Tuning a minibinder against a Natrinema molybdopterin converting factor subunit

The target was the small subunit of Natrinema molybdopterin converting factor, or possibly one domain of it: METEVTVYGPLRSATGDKTVVLEWAGGIVADALAALVDAYPRAASHLYDGDAVRASVRVSLAGDRAGLEEPVPEGAALAVVPAVQGGSRH

The starting design was a 94-residue minibinder: SLTFRTVEHEGETINVLSAGSNRATFNLRDKDKVYEVEIRRLSDGRLRIIVRRGSREKSFLVSERAFASMLNEEETDEDAYNFLRILIVGHYEQ

Predicted starting complex, target first:
């Protein structure tokens, strides 16, 4: 299954492009994120804290907000905004 | 000084934030929904983004440097608007 994935911010350093085509088995949004990290290992730190997707990661599926448990239809485009970081923590 | 950008969308111009300002307000449109957005610059290098629709309000914190970098990396106004929509509406609808 092929899914067009648009990525933002530091994810682009991991993928090398704004948009990539993900070749994967299909499934839910969480599965697509795992497949993205499998293809582009440097994306892991921006998307995951351990085994969990970081709470501030935002995904759209076919232009709509999507949760991690939503299925990804064939032909639907995915967009991923990584966890926003770089601020001081007190 | 850190300067954000203006974004053109469907004949409207929004000013996301400028170097001389600690606050910006604008509307985001997502299909038939309109979200009122306020961004407040904090003294610790973060932004508080407040998003409202009707009586419901959500807010979240982002690094100013990361937000500005991601926003300004988008080459077209359409891409910049899509970034704002995914981030802000995504937090509202969470």

The target site combined strand residues Y8, R58, S60 and V81 with loop residues G9, P82 and V84, along with the charged R12, K18, D64 and R65. All structures and binding outcomes here were computed, and none was measured. A script chose the substitutions, building each mutant on the running best. Below, residues belong to the binder unless marked as the target's.

The first mutant paired E75->D with G90->P. Loop residue E75 had formed a salt bridge with target K18, and the G90 backbone in helix 2 had hydrogen-bonded to target R58. The short version for this pair: likely worse binding. D75 kept the bridge, while P90 rested against target R58 and R65 without the hydrogen bond. Proline may have strained the helix, though its effect was not isolated.

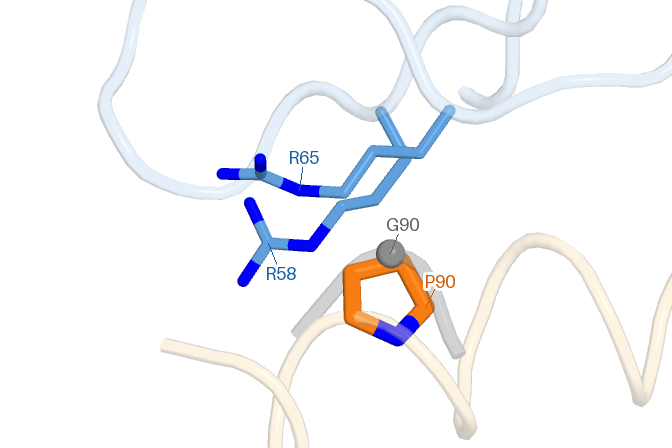
G90->P beside target R58 and R65, with the old residue gray, the new one orange and target residues blue. The close-ups each come from a single predicted structure, whose polar contacts are dashed; the text follows the consensus of the predictions, so the two can differ.

H91->T replaced a helix 2 histidine that lay against target R58 and hydrogen-bonded to it. Following this substitution, predicted binding was essentially unaltered. T91 kept the hydrogen bond, suggesting that the ring's packing was dispensable. Elsewhere, E74 left target Y8 and R12, while E75 and D79 paired with that arginine.

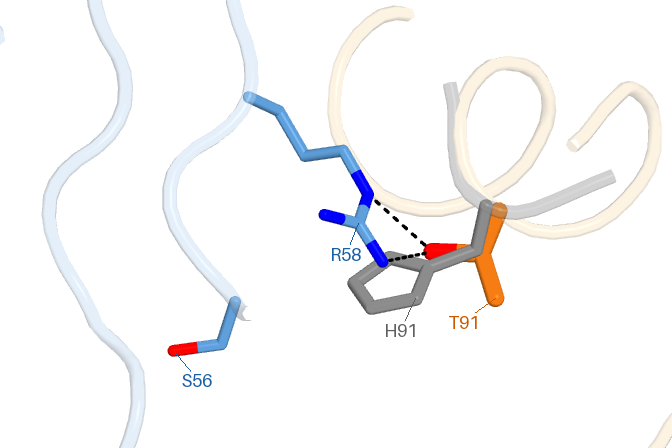
H91->T with target S56 and R58.

F83->H and E93->Q both fell in helix 2, where F83 had packed against target Y8 and V81, and E93 against target R65. For this mutant, binding probably deteriorated sharply. The binder could not be placed reliably, leaving its contacts unknown. A polar histidine may have suited that hydrophobic patch poorly.

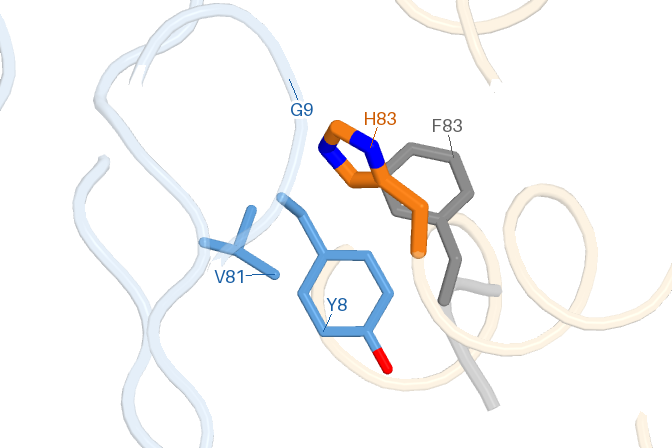
F83->H with target Y8, G9 and V81.

N22->P changed a loop residue with no consistent target contact. The short version: likely no change in binding. Proline made no lasting contact either, and the loop apparently tolerated its rigidity.

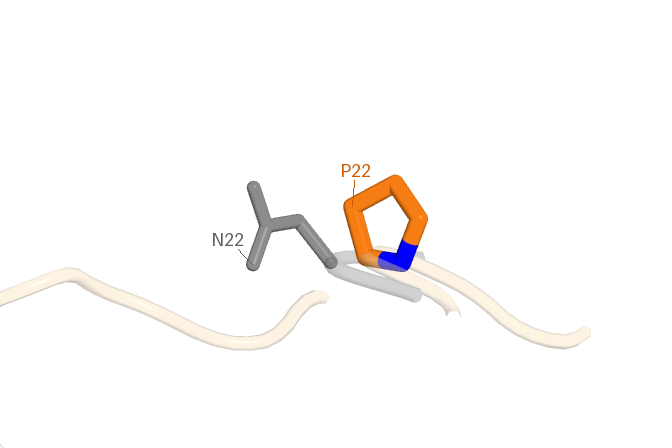
N22->P, with no target residue near enough to draw.

Next came E75->N, H91->S and E93->N, at positions that had engaged target K18, R58 and R65, respectively. Following these substitutions, modelled binding was about the same. S91 preserved the hydrogen bond to target R58, while the asparagines only grazed their partners. Neither glutamate seemed essential, and a small hydroxyl side chain again appeared sufficient at 91.

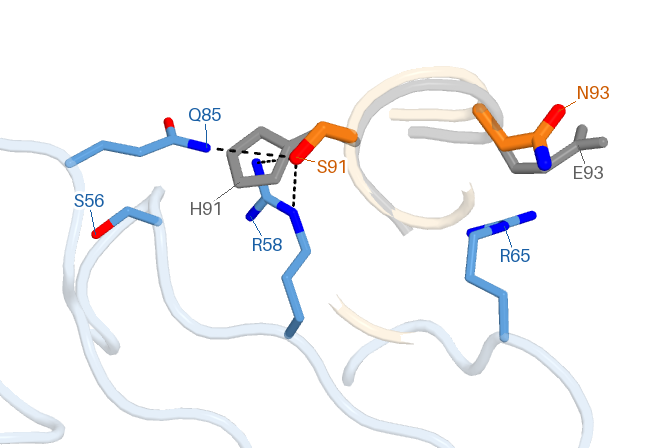
H91->S and E93->N with target S56, R58, R65 and Q85.

A19->D, E74->Q and E75->D were all in loops. A19 had no regular partner, E74 had touched target Y8 and paired with target R12, and E75 had paired with target K18. For this mutant, binding probably weakened. D19 stayed uninvolved, D75 kept its salt bridge, and Q74 retained only the packing. Losing the charge at 74 may have mattered, despite new contacts from R46 to target G86 and from E73 to the target G9 backbone.

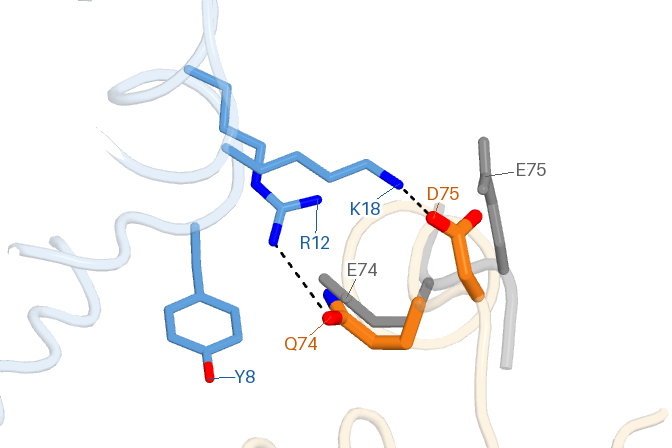
E74->Q and E75->D with target Y8, R12 and K18.

E73->S came with I86->K. In helix 1, E73 had brushed target G9 and R12, while I86 in helix 2 had nestled among target Y8, R58, S60 and V81. In short: likely much worse binding. No dependable bound arrangement emerged. A plausible cause was lysine bringing positive charge into a packed spot beside a target arginine.

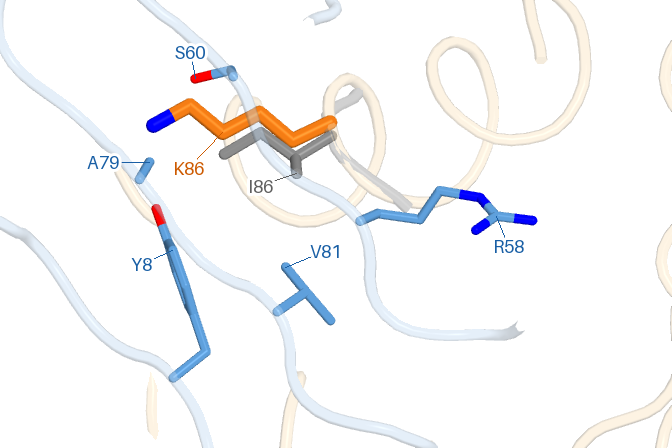
I86->K, laid onto the earlier design's pose, with target Y8, R58, S60, A79 and V81.

Another mutant combined E74->Y, E75->D and Q94->H. The glutamates had formed salt bridges with target R12 and K18, and terminal Q94 had hydrogen-bonded to target R58. Following these changes, predicted binding was greatly reduced. The complex was too uncertain to read contacts from. A bulky, uncharged tyrosine may have fitted badly at 74, but the three effects could not be separated.

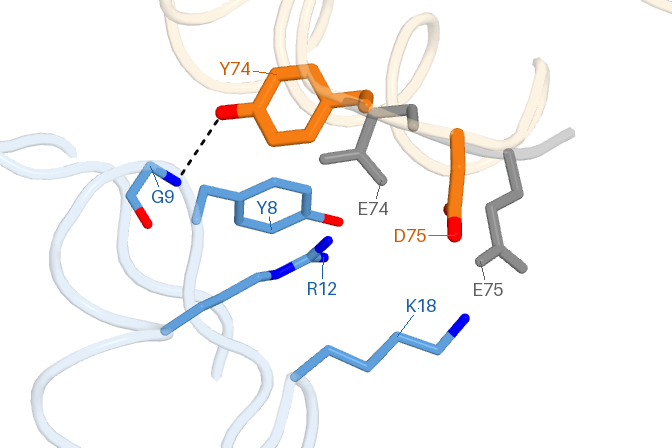
E74->Y and E75->D with target Y8, G9, R12 and K18.

R65->N changed the binder's own R65, a helix 1 residue without a stable target contact, and E74->I replaced the glutamate beside target Y8 and R12. For this pair, binding probably deteriorated. N65 remained uninvolved, and I74 touched target Y8 but could not form a salt bridge. I86 lost contact with that tyrosine, while E73 gained a hydrogen bond to the target G9 backbone. This again hinted that an acid suited position 74.

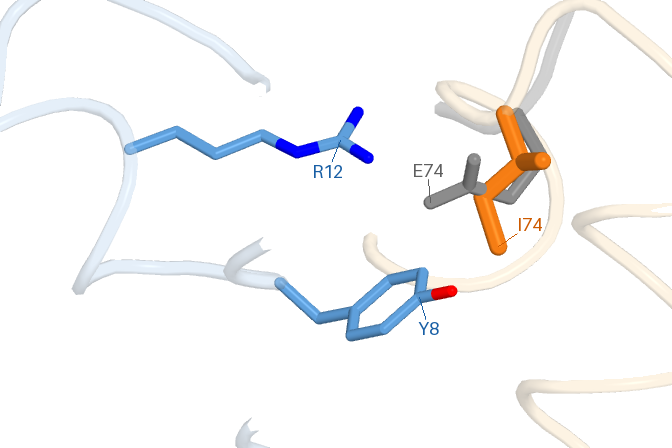
E74->I with target Y8 and R12.

L2->A and T76->S, at loop positions lacking steady partners, accompanied Q94->A, at the glutamine hydrogen-bonded to target R58. The short version for this trio: likely better binding. It replaced the starting design as the running best. A2 and S76 formed no regular contacts, and A94 only skimmed target R58 and R65, so the contacts did not explain the gain.

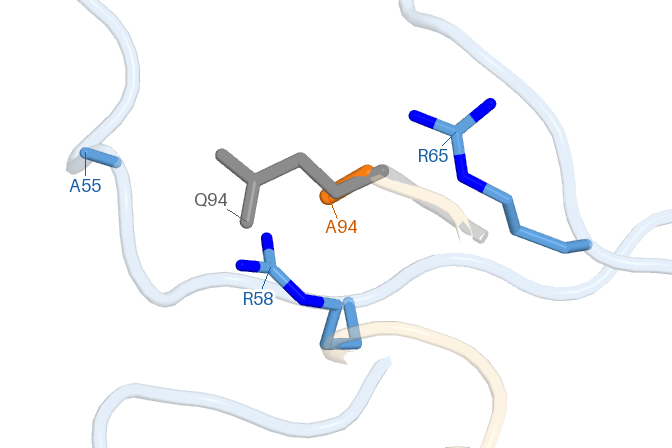
Q94->A with target A55, R58 and R65.

On that background came E73->F and H91->T. E73 had lightly touched target G9 and R12, and H91 had packed against and hydrogen-bonded to target R58. Following these substitutions, predicted binding was enhanced, and both were carried forward. F73 settled against target G9 and R12, T91 kept the hydrogen bond, and L87 lost its packing against target V84. The aromatic ring may have helped by covering more surface, although it was not introduced alone.

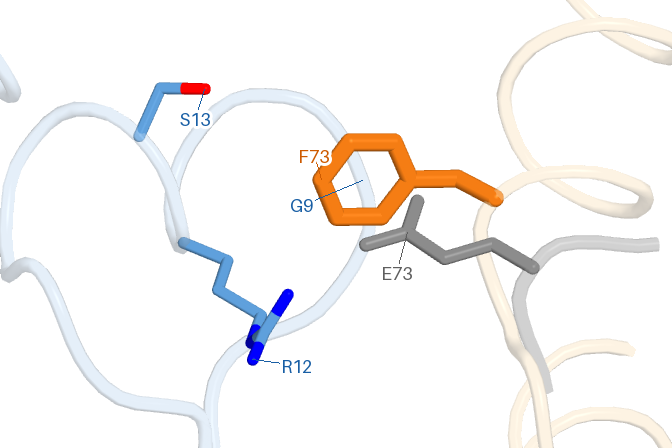
E73->F with target G9, R12 and S13.

L61->A shortened a strand residue with no persistent target contact, and F83->N replaced the ring lying on target Y8 and V81. For this mutant, binding probably fell steeply. A61 grazed target Q85, while N83 reached target Y8 but no longer target V81. The salt bridges around E74 and D79 also rearranged. Lost hydrophobic coverage was a reasonable explanation, though trimming L61 could also have loosened the fold.

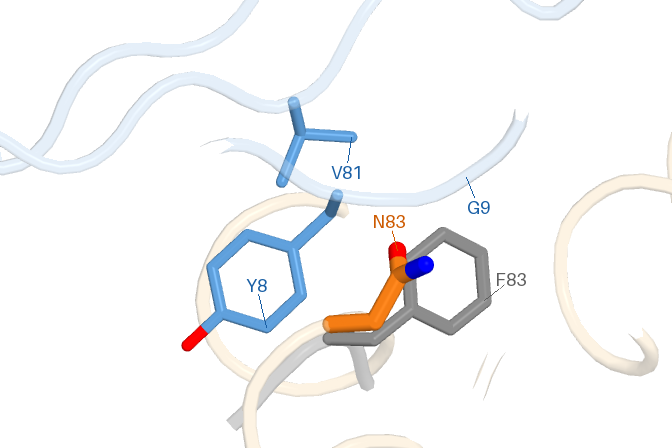
F83->N with target Y8, G9 and V81.

L87->Y stood alone, at a helix 2 leucine that only just reached target R58. The short version: likely better binding, making this the running best. Y87 packed against target V84, A66 met target Q85, and E75 and D79 gained salt bridges to target R12 and K18, respectively. The larger side chain probably reached the target loop more fully and helped seat the binder.

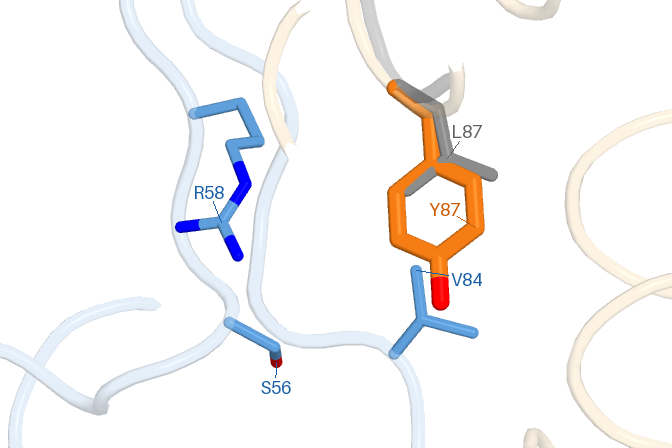
L87->Y with target S56, R58 and V84.

D30->E, E75->H and F83->L followed. Strand residue D30 had brushed target G63, E75 had paired with target R12, and F83 had covered target Y8 and V81. After these substitutions, computed binding was reduced. E30 and H75 made only glancing contacts, and L83 kept both partners. However, M70 lost its packing on target G9, F73 its packing on target R12, and D79 its bridge to target K18. A smaller side chain at 83, the missing charge at 75, or both may have loosened the fit.

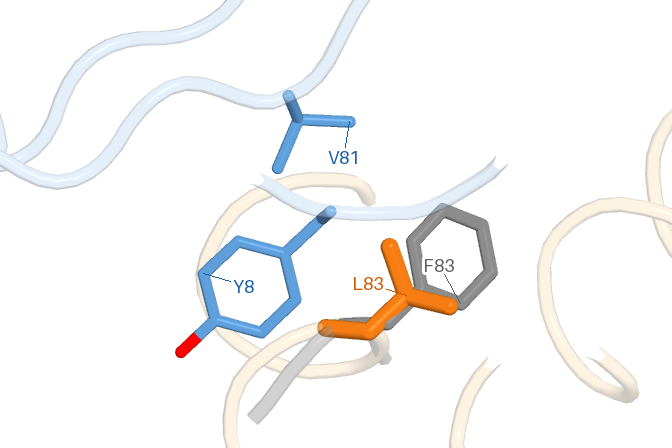
F83->L with target Y8 and V81.

F73->E restored the original glutamate where the ring had by then covered target G9, P10 and R12. For this mutant, binding probably persisted about unchanged, and the running best kept F73. E73 still touched target G9, R85 gained a hydrogen bond to the target G63 backbone, and D79 lost its bridge to target K18. The ring therefore seemed optional, at least with Y87 present.

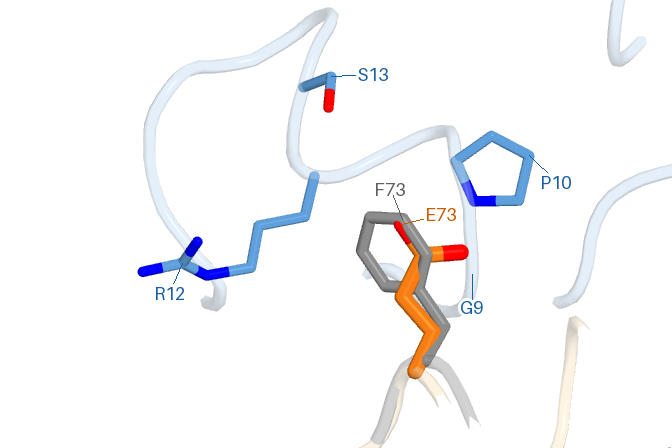
F73->E with target G9, P10, R12 and S13.

D30->Y and A94->V enlarged two residues with marginal contacts, D30 near target G63 and A94 near target R58 and R65. In brief: likely far worse binding. Y30 packed along target G63, D64 and R65 and hydrogen-bonded to that arginine's backbone, while V94 remained peripheral. The added contacts did not account for the drop.

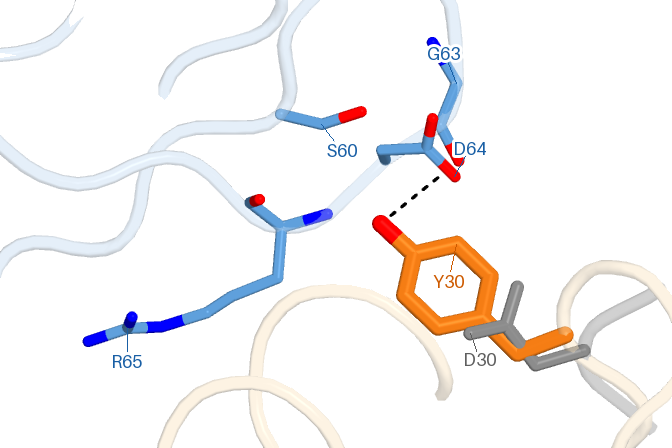
D30->Y with target S60, G63, D64 and R65.

F67->K, I86->E and Y87->E put charges into helices 1 and 2. F67 had grazed target V84, Y87 had packed against it, and I86 had sat among target Y8, R58, S60 and V81. Following these substitutions, predicted binding was severely reduced. No trustworthy placement of the binder was found. Since mutants with either charge at 86 fared badly, the cost of burying a charge seemed a better explanation than repulsion alone, though both carried other substitutions.

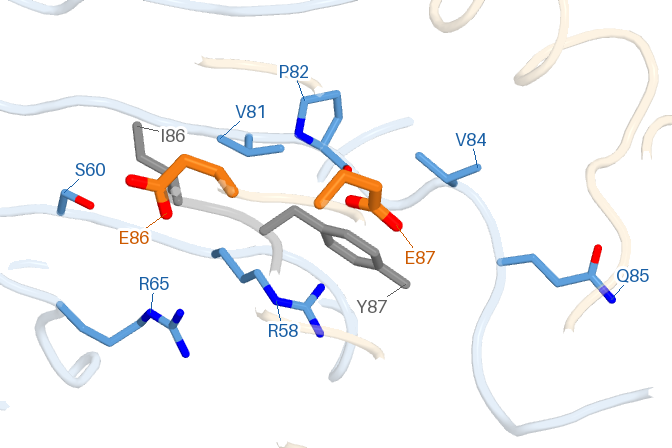
I86->E and Y87->E with target R58, S60, R65, V81, P82, V84 and Q85.

The best design overall carried L2->A, E73->F, T76->S, L87->Y, H91->T and Q94->A. It had a confidently modelled interface and was predicted to bind far better than the start.

Its sequence was: SATFRTVEHEGETINVLSAGSNRATFNLRDKDKVYEVEIRRLSDGRLRIIVRRGSREKSFLVSERAFASMLNFEESDEDAYNFLRIYIVGTYEA

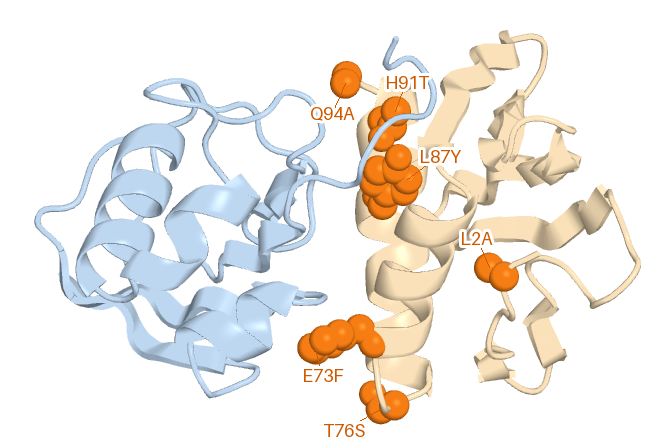
The final complex, with the target pale blue, the binder pale orange and side chains that differ from the start as orange spheres.

The predictions favored a hydrophobic center: phenylalanine at 83 over target Y8 and V81, isoleucine at 86 beside it, and tyrosine at 87 against target V84, the only gain traced to a single substitution. M70, never varied, extended this surface across target G9, P10, P82 and V84. Around it, they favored an acid at 74 near target R12 and K18, with E75 and D79 supplying further salt bridges, and a hydrogen-bonding side chain at 91 for target R58. Histidine, threonine and serine all served there, and position 73 accepted either phenylalanine or glutamate.

Judging from mutants with several substitutions, the predictions disfavored charge at 86, smaller or polar residues at 83, uncharged replacements at 74, proline at 90, and added bulk at 30 and 94 together.